Nanobody substitutions against an Actinomycetes antitoxin domain

The site posed a mixed chemical problem. Nonpolar side chains on its helices offered surface to bury, while the neighbouring loops carried arginines, acidic residues and backbone groups that would need polar partners if covered. The target was an antitoxin Xre/MbcA/ParS-like toxin-binding domain-containing protein from Actinomycetes, possibly one domain of a longer chain, and the binder was a 121-residue nanobody. All structures were computed, and the effect of each substitution was inferred from those predictions rather than measured.

Target sequence: MSLAPGGPRHRTDSVMIDTADIVRELNDLLTPRIVAGMAGKKDPGQARKWANGSLAVPPPEQERLRFAYDLLKQIESAHRRSVAQAWAITVNPRLGYTTPVKAIREERFNEAAAAMRALLEEAYDG

Starting nanobody: QVQLQESGGGLVQAGGSLRLSCAASRSGSIIILMNWYRQPPGMQRELVATIIDLGITTYADSVKGRFTISRDRARNTVYLQMNSLKPEDTGVYYCNALAQNPISGSLKFYWGQGTQVTVSS

Co-folded model of the target and the binder:
Amino acid sequence: MSLAPGGPRHRTDSVMIDTADIVRELNDLLTPRIVAGMAGKKDPGQARKWANGSLAVPPPEQERLRFAYDLLKQIESAHRRSVAQAWAITVNPRLGYTTPVKAIREERFNEAAAAMRALLEEAYDG
Amino acid sequence: QVQLQESGGGLVQAGGSLRLSCAASRSGSIIILMNWYRQPPGMQRELVATIIDLGITTYADSVKGRFTISRDRARNTVYLQMNSLKPEDTGVYYCNALAQNPISGSLKFYWGQGTQVTVSS
């Protein structure tokens, strides 16, 4: 972690990154099908077009995707890629036994952030 | 709490095969991923393979193409099929799970006690 000491890491990371690059990384992490679904779309082709820049991401979808990116990158940084992947697609009791990707699709951002913080505070050996 | 029990280790000739098993205790905890680690003699533990829900698997470069991780959900058991074994695969193999408390949502890693794999040249 990686930015200047003492800076507001979460607010600036995704804002500084182009939306197409964010979607490309999300597609690599979760697949286009899950990324499209998280943004409320049925067609994985939308996530692919967003990633290559041939389609603009509308503001509500962009909010969901940037939120997801910030959360998953924090988990990846604290642990590793597979932990972020598994967390995103596994039912979570803090989310009423829905998955984090579903919670983000439903714009339950505060609940998803709280569930992520619980992971970052508790997941260690022993 | 999750308890993990490995089995299937042993002595094998180079080029041979072994299948490791890891049985997870029945608990209320939600297992979100399972890992195999190994500890070669005199070295630090290293991640070998991971399996998550939806069947997504990943492997260390040194075992890719030779090892396969799989899960039997009915038996709550994870397997590591190890083919084309080499002397450098020698070590203690540990099963590891990341599991979530079903009430609090707290996440912790749990470890088995390990099973010895020795590959003779």

Numbering ran sequentially along each chain and followed no antibody scheme. Every substitution was made in the nanobody and compared with the current lead, initially the starting design.

The first step, K108->R in CDR3, was predicted to be harmless. The lysine had only grazed target E122, A123 and Y124, and the arginine kept the positive charge but found no consistent partner. The current lead was unchanged.

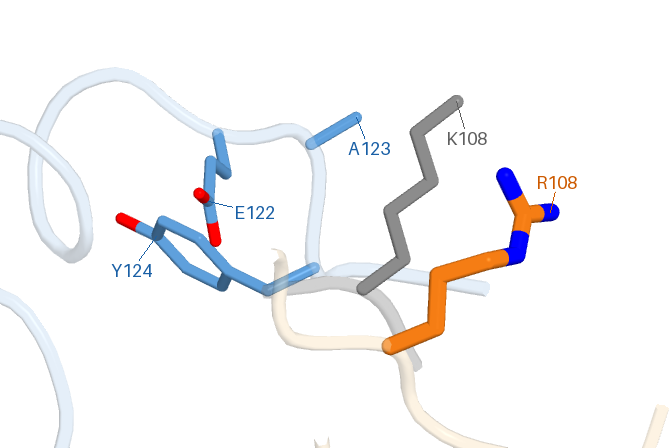
K108->R near target E122, A123 and Y124, with the old side chain in gray, the new one in orange and target residues in blue. Here and below, any dashes link polar atoms that lie close in one sampled model; some don't hold up in repeat predictions, and the text doesn't count them.

S104->E, also in CDR3, was predicted to be harmful and was dropped. The serine had hydrogen-bonded to target R94 through the backbone. Glutamate might have seemed a natural partner for arginine, but the complex could no longer be modelled reliably, leaving the cause unclear.

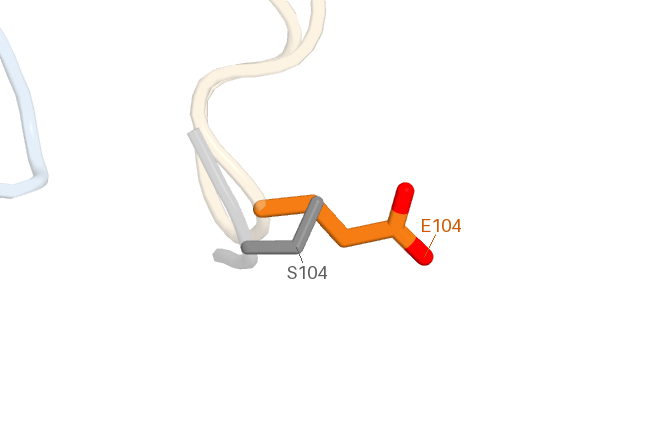
S104->E, with no target residue close enough to be drawn.

In CDR1, N35->W was predicted to be harmful and was not kept. Asparagine had formed a hydrogen bond with target R80, whereas the tryptophan variant had no dependable binding arrangement. The large indole probably suited this polar spot less well than a small amide.

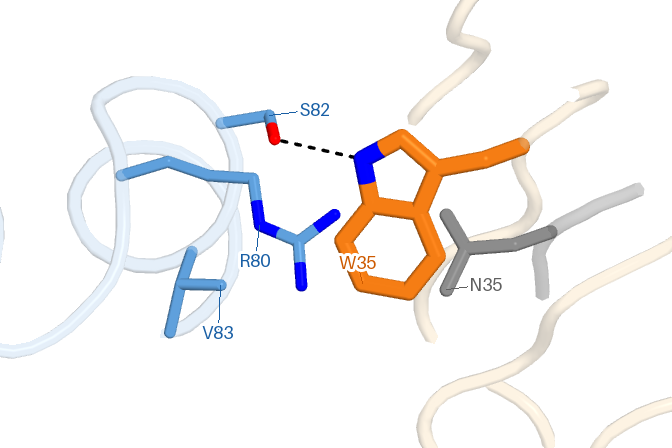
N35->W with target R80, S82 and V83.

For L33->Y in CDR1, the prediction was strongly harmful. Leucine had rested against V83 and A86 on a target helix, and with tyrosine the nanobody could not be placed with any certainty. A rigid ring may have been too bulky for so close an approach. Leucine stayed.

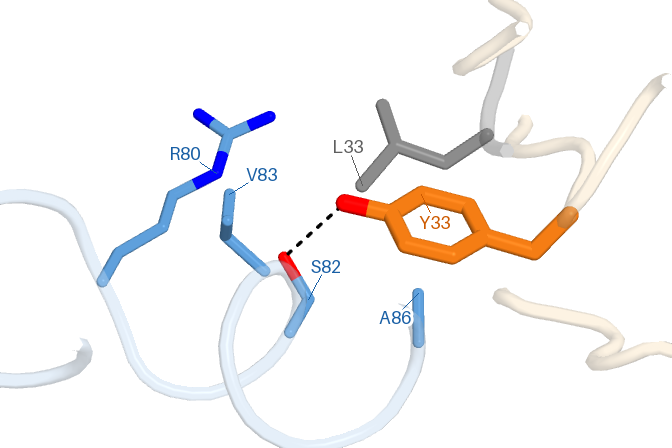
L33->Y with target R80, S82, V83 and A86.

Next door, I32->L was predicted to be strongly helpful and became the current lead. Both isomers lay against target A86, W87 and T90, but the variant gained a backbone hydrogen bond between nanobody G105 and target R94. Moving the side-chain branch away from the backbone may have let the loops seat better, although the unchanged local contacts did not explain so large an effect.

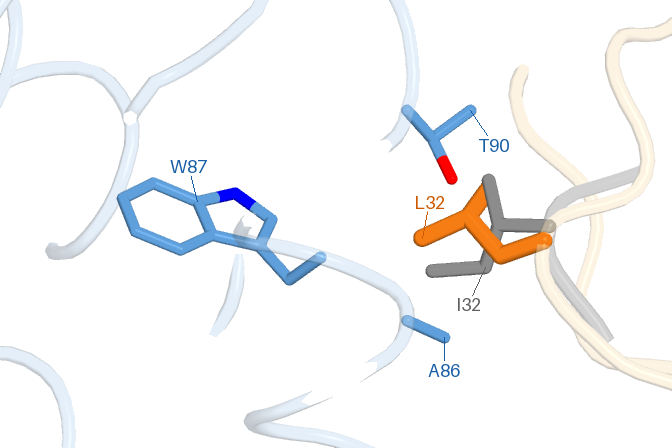
I32->L with target A86, W87 and T90.

The CDR2 substitution I52->T was predicted to be very harmful and was discarded. Isoleucine had covered target Q85 and A86, while threonine gave no trustworthy model of the complex. Being shorter and more polar, it plausibly removed hydrophobic surface needed against the helix.

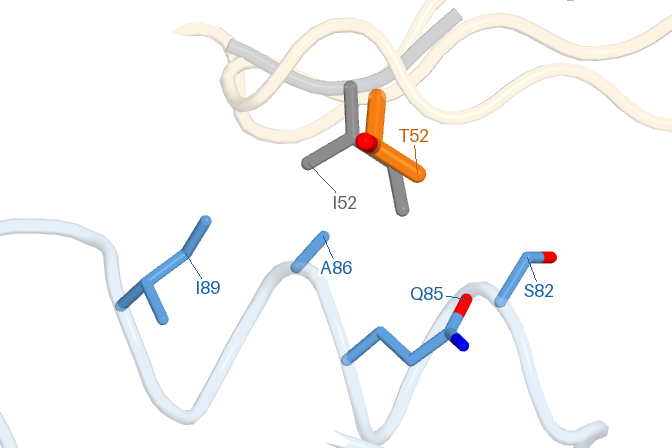
I52->T with target S82, Q85, A86 and I89.

L107->Y in CDR3 was predicted to be helpful, and it joined L32 in the current lead. Leucine had leaned on target L119. Tyrosine kept that contact, extended across W87, A118 and E122, hydrogen-bonded to W87 and N92, and added a backbone hydrogen bond with E122. A nonpolar ring with a polar tip appeared well matched to a hydrophobic patch bordered by hydrogen-bonding groups.

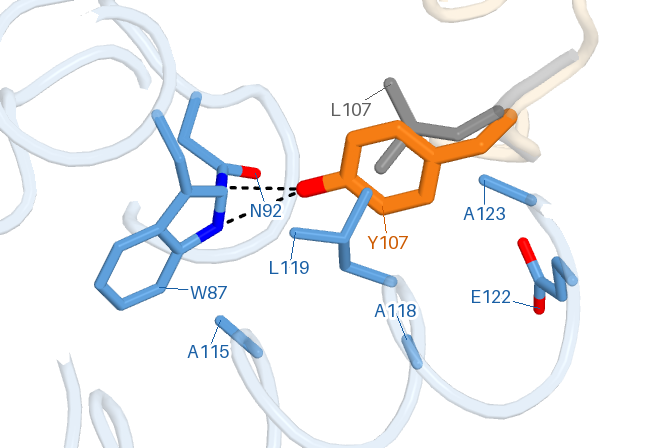
L107->Y with target W87, N92, A115, A118, L119, E122 and A123.

Back in CDR1, L33->I was predicted to be harmful. Leucine by then touched target S82, V83 and A86, and isoleucine reached only the last two. Nanobody S104 gained a backbone hydrogen bond to target R94, but Y107 lost its packing against target W87, as did F109 against A123. Since the volume was the same, shape seemed to matter, and leucine was retained.

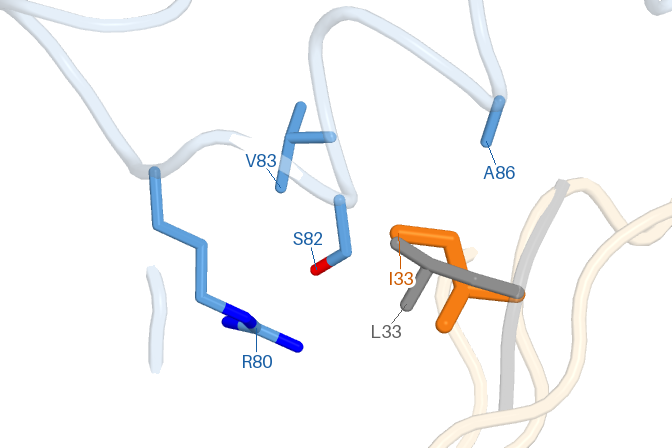
L33->I with target R80, S82, V83 and A86.

D53->N in CDR2 came out as harmless in the prediction and was not adopted. Aspartate had skimmed target I89, and asparagine skimmed both I89 and T90. The charge apparently mattered little at such a peripheral position.

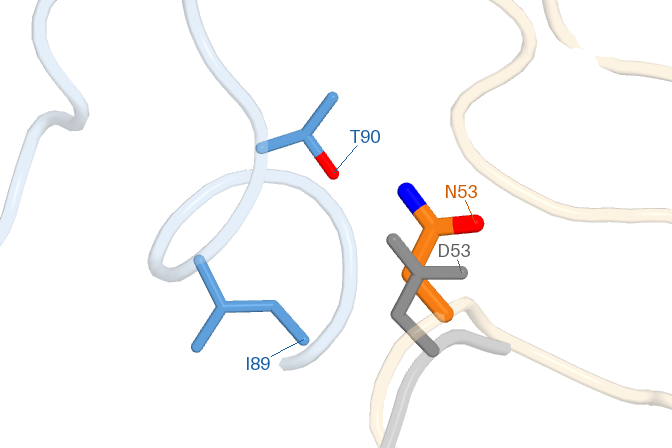
D53->N with target I89 and T90.

L33->F was predicted to be strongly harmful and was set aside. Phenylalanine held target V83 and A86 but lost S82, while nanobody L32 and Y107 lost their packing against A86 and W87, respectively. A new hydrogen bond from framework Y37 to target D125 and a contact from CDR3 L98 to A123 did not compensate. Together with tyrosine and isoleucine, this suggested a close fit for leucine, in which rings were especially disruptive with or without a hydroxyl.

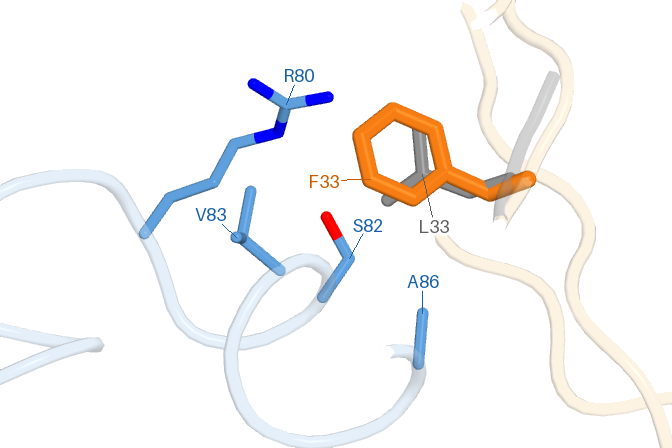
L33->F with target R80, S82, V83 and A86.

The prediction for S104->T was harmless, leaving the current lead in place. Serine now only brushed target R94, and threonine did the same. The position seemed to accept a small neutral side chain more readily than the longer, charged glutamate.

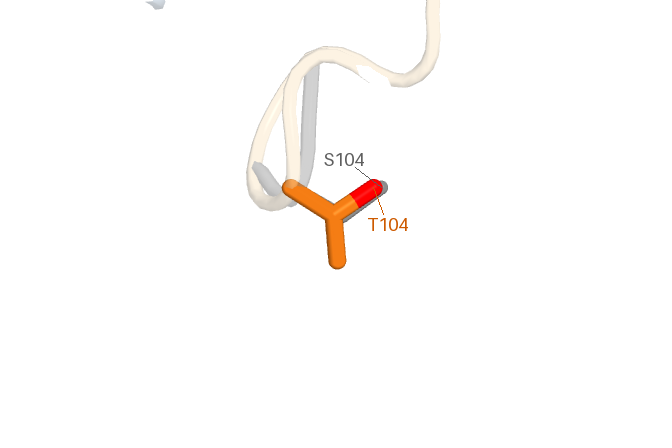
S104->T, with no target residue near enough to appear.

T50->H in CDR2 was predicted to be very harmful, so threonine stayed. Both residues sat against target S82. With histidine, nanobody I52 gained contact with target I89, but framework L47 came away from R80. The larger ring may have shifted the fit along this helix.

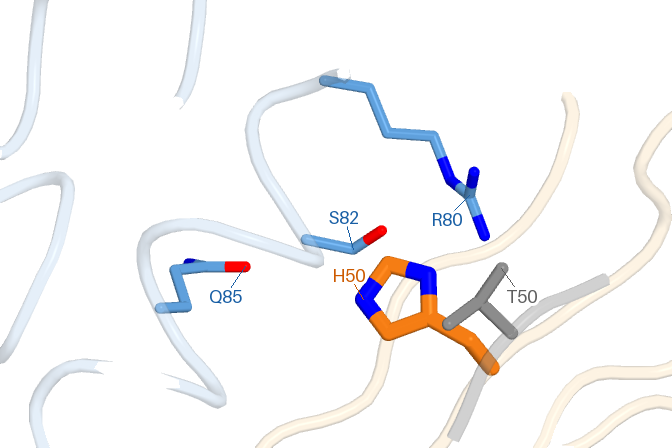
T50->H with target R80, S82 and Q85.

Further along CDR2, I56->T was predicted to be harmless and was not carried forward. Isoleucine had made glancing contact with target L29 and Q85, and threonine with Q85 alone. A hydrogen bond appeared between nanobody T50 and target R80, without an evident net benefit.

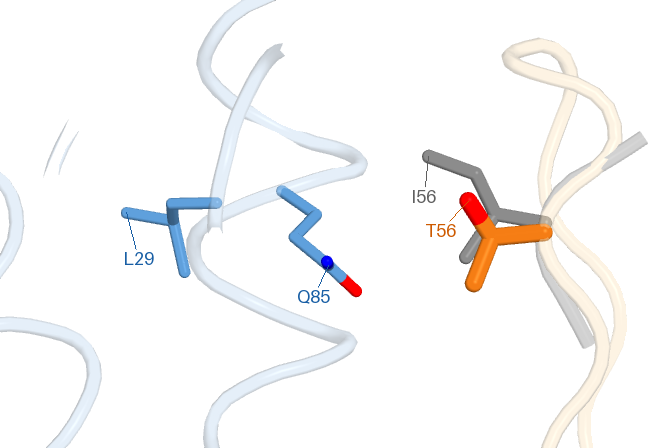
I56->T with target L29 and Q85.

N101->Q in CDR3 was likewise predicted to be harmless. Either amide lay at the fringe of target P93, so the extra methylene added no useful contact. Asparagine remained.

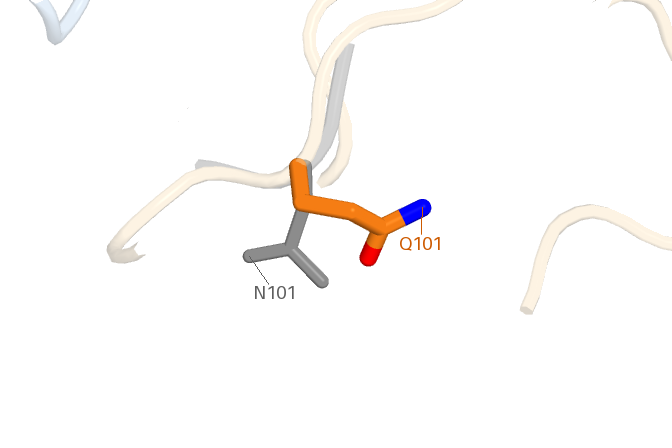
N101->Q, with no target residue within drawing range.

I56->D was predicted to be harmless and did not replace the current lead. Like threonine, aspartate gave up the faint contact with target L29, kept that with Q85, and came with the hydrogen bond from nanobody T50 to R80. Tolerance of nonpolar, polar and charged residues suggested a largely exposed position.

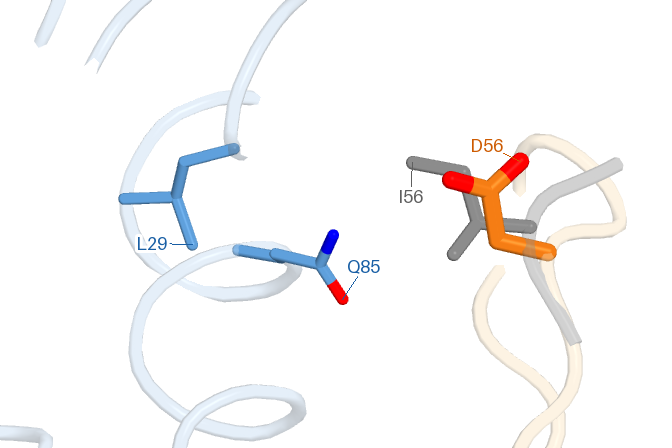
I56->D with target L29 and Q85.

Removing a CDR2 side chain with L54->G was predicted to be harmless. Leucine had lain against target I89, and glycine made no lasting contact, so that packing evidently contributed little overall. The current lead kept leucine.

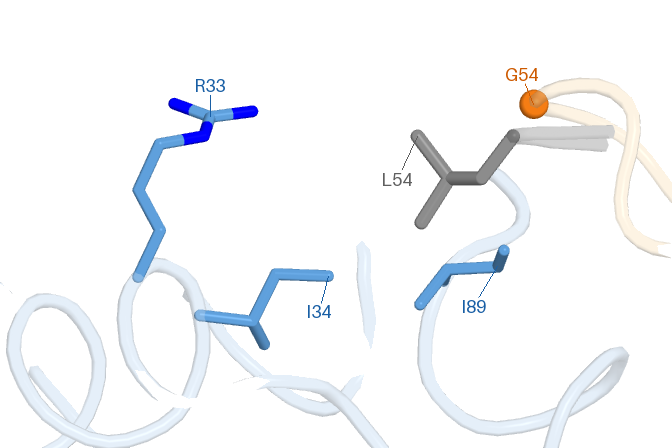
L54->G with target R33, I34 and I89.

F109->G in CDR3 was predicted to be helpful and became the current lead. Phenylalanine had covered target A123, D125 and G126, whereas glycine only grazed Y124. Elsewhere, nanobody N35 gained a hydrogen bond to target Y124, Y37 met G126, and T50 hydrogen-bonded to R80, while Y107 lost its backbone bond with E122. Removing the ring may have let the end of the target chain settle against the nanobody. The T50 bond was unlikely to be the whole explanation, having also appeared in steps with no net effect.

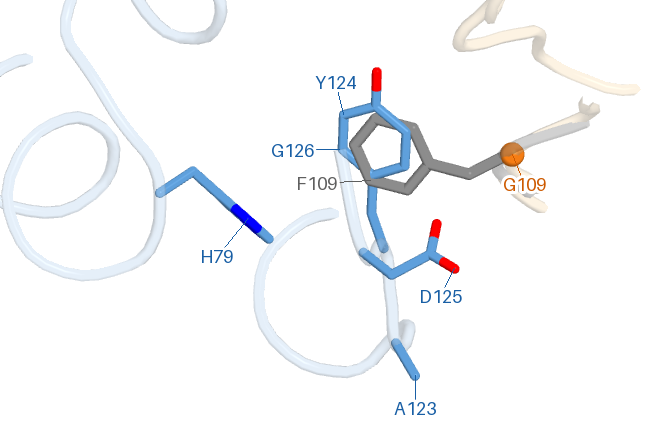
F109->G with target H79, A123, Y124, D125 and G126.

The best design was therefore I32->L + L107->Y + F109->G. It was predicted to bind far better than the starting nanobody, with a confidently modelled interface.

Final nanobody: QVQLQESGGGLVQAGGSLRLSCAASRSGSIILLMNWYRQPPGMQRELVATIIDLGITTYADSVKGRFTISRDRARNTVYLQMNSLKPEDTGVYYCNALAQNPISGSYKGYWGQGTQVTVSS

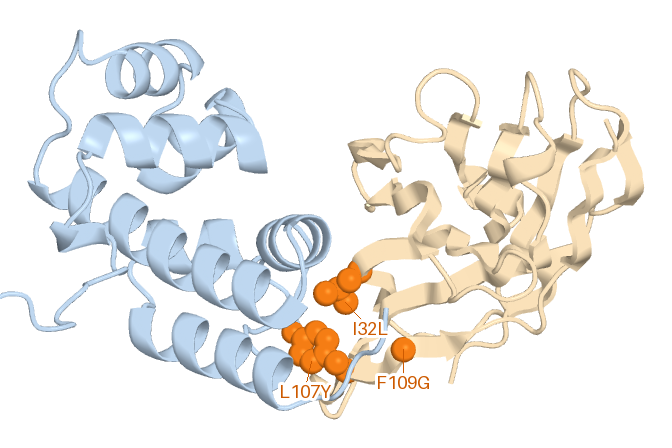
The final complex, with the target in pale blue, the nanobody in pale orange and side chains that differ from the start as orange spheres.

Against the target helix spanning S82 to I89, the predictions favored aliphatic side chains of particular shapes: leucine at nanobody positions 32 and 33, and isoleucine at 52. Target R80 was served by small polar partners, N35 and T50. At 107, tyrosine was preferred, covering target A118, L119 and E122 while hydrogen-bonding to W87 and N92. Glycine at 109 apparently left room for target Y124 to meet nanobody N35, N96 and L98, with W111 engaging D125. The target's loop from N92 to Y97 was held by I30, Q100 and backbone hydrogen bonds at P102 and G105, though none of these four was varied.

The predictions argued against the rings tried at 33, 35 and 50, isoleucine at 33, threonine at 52 and glutamate at 104. Nanobody positions 53, 54, 56, 101 and 108 tolerated the substitutions tried but offered no predicted gain.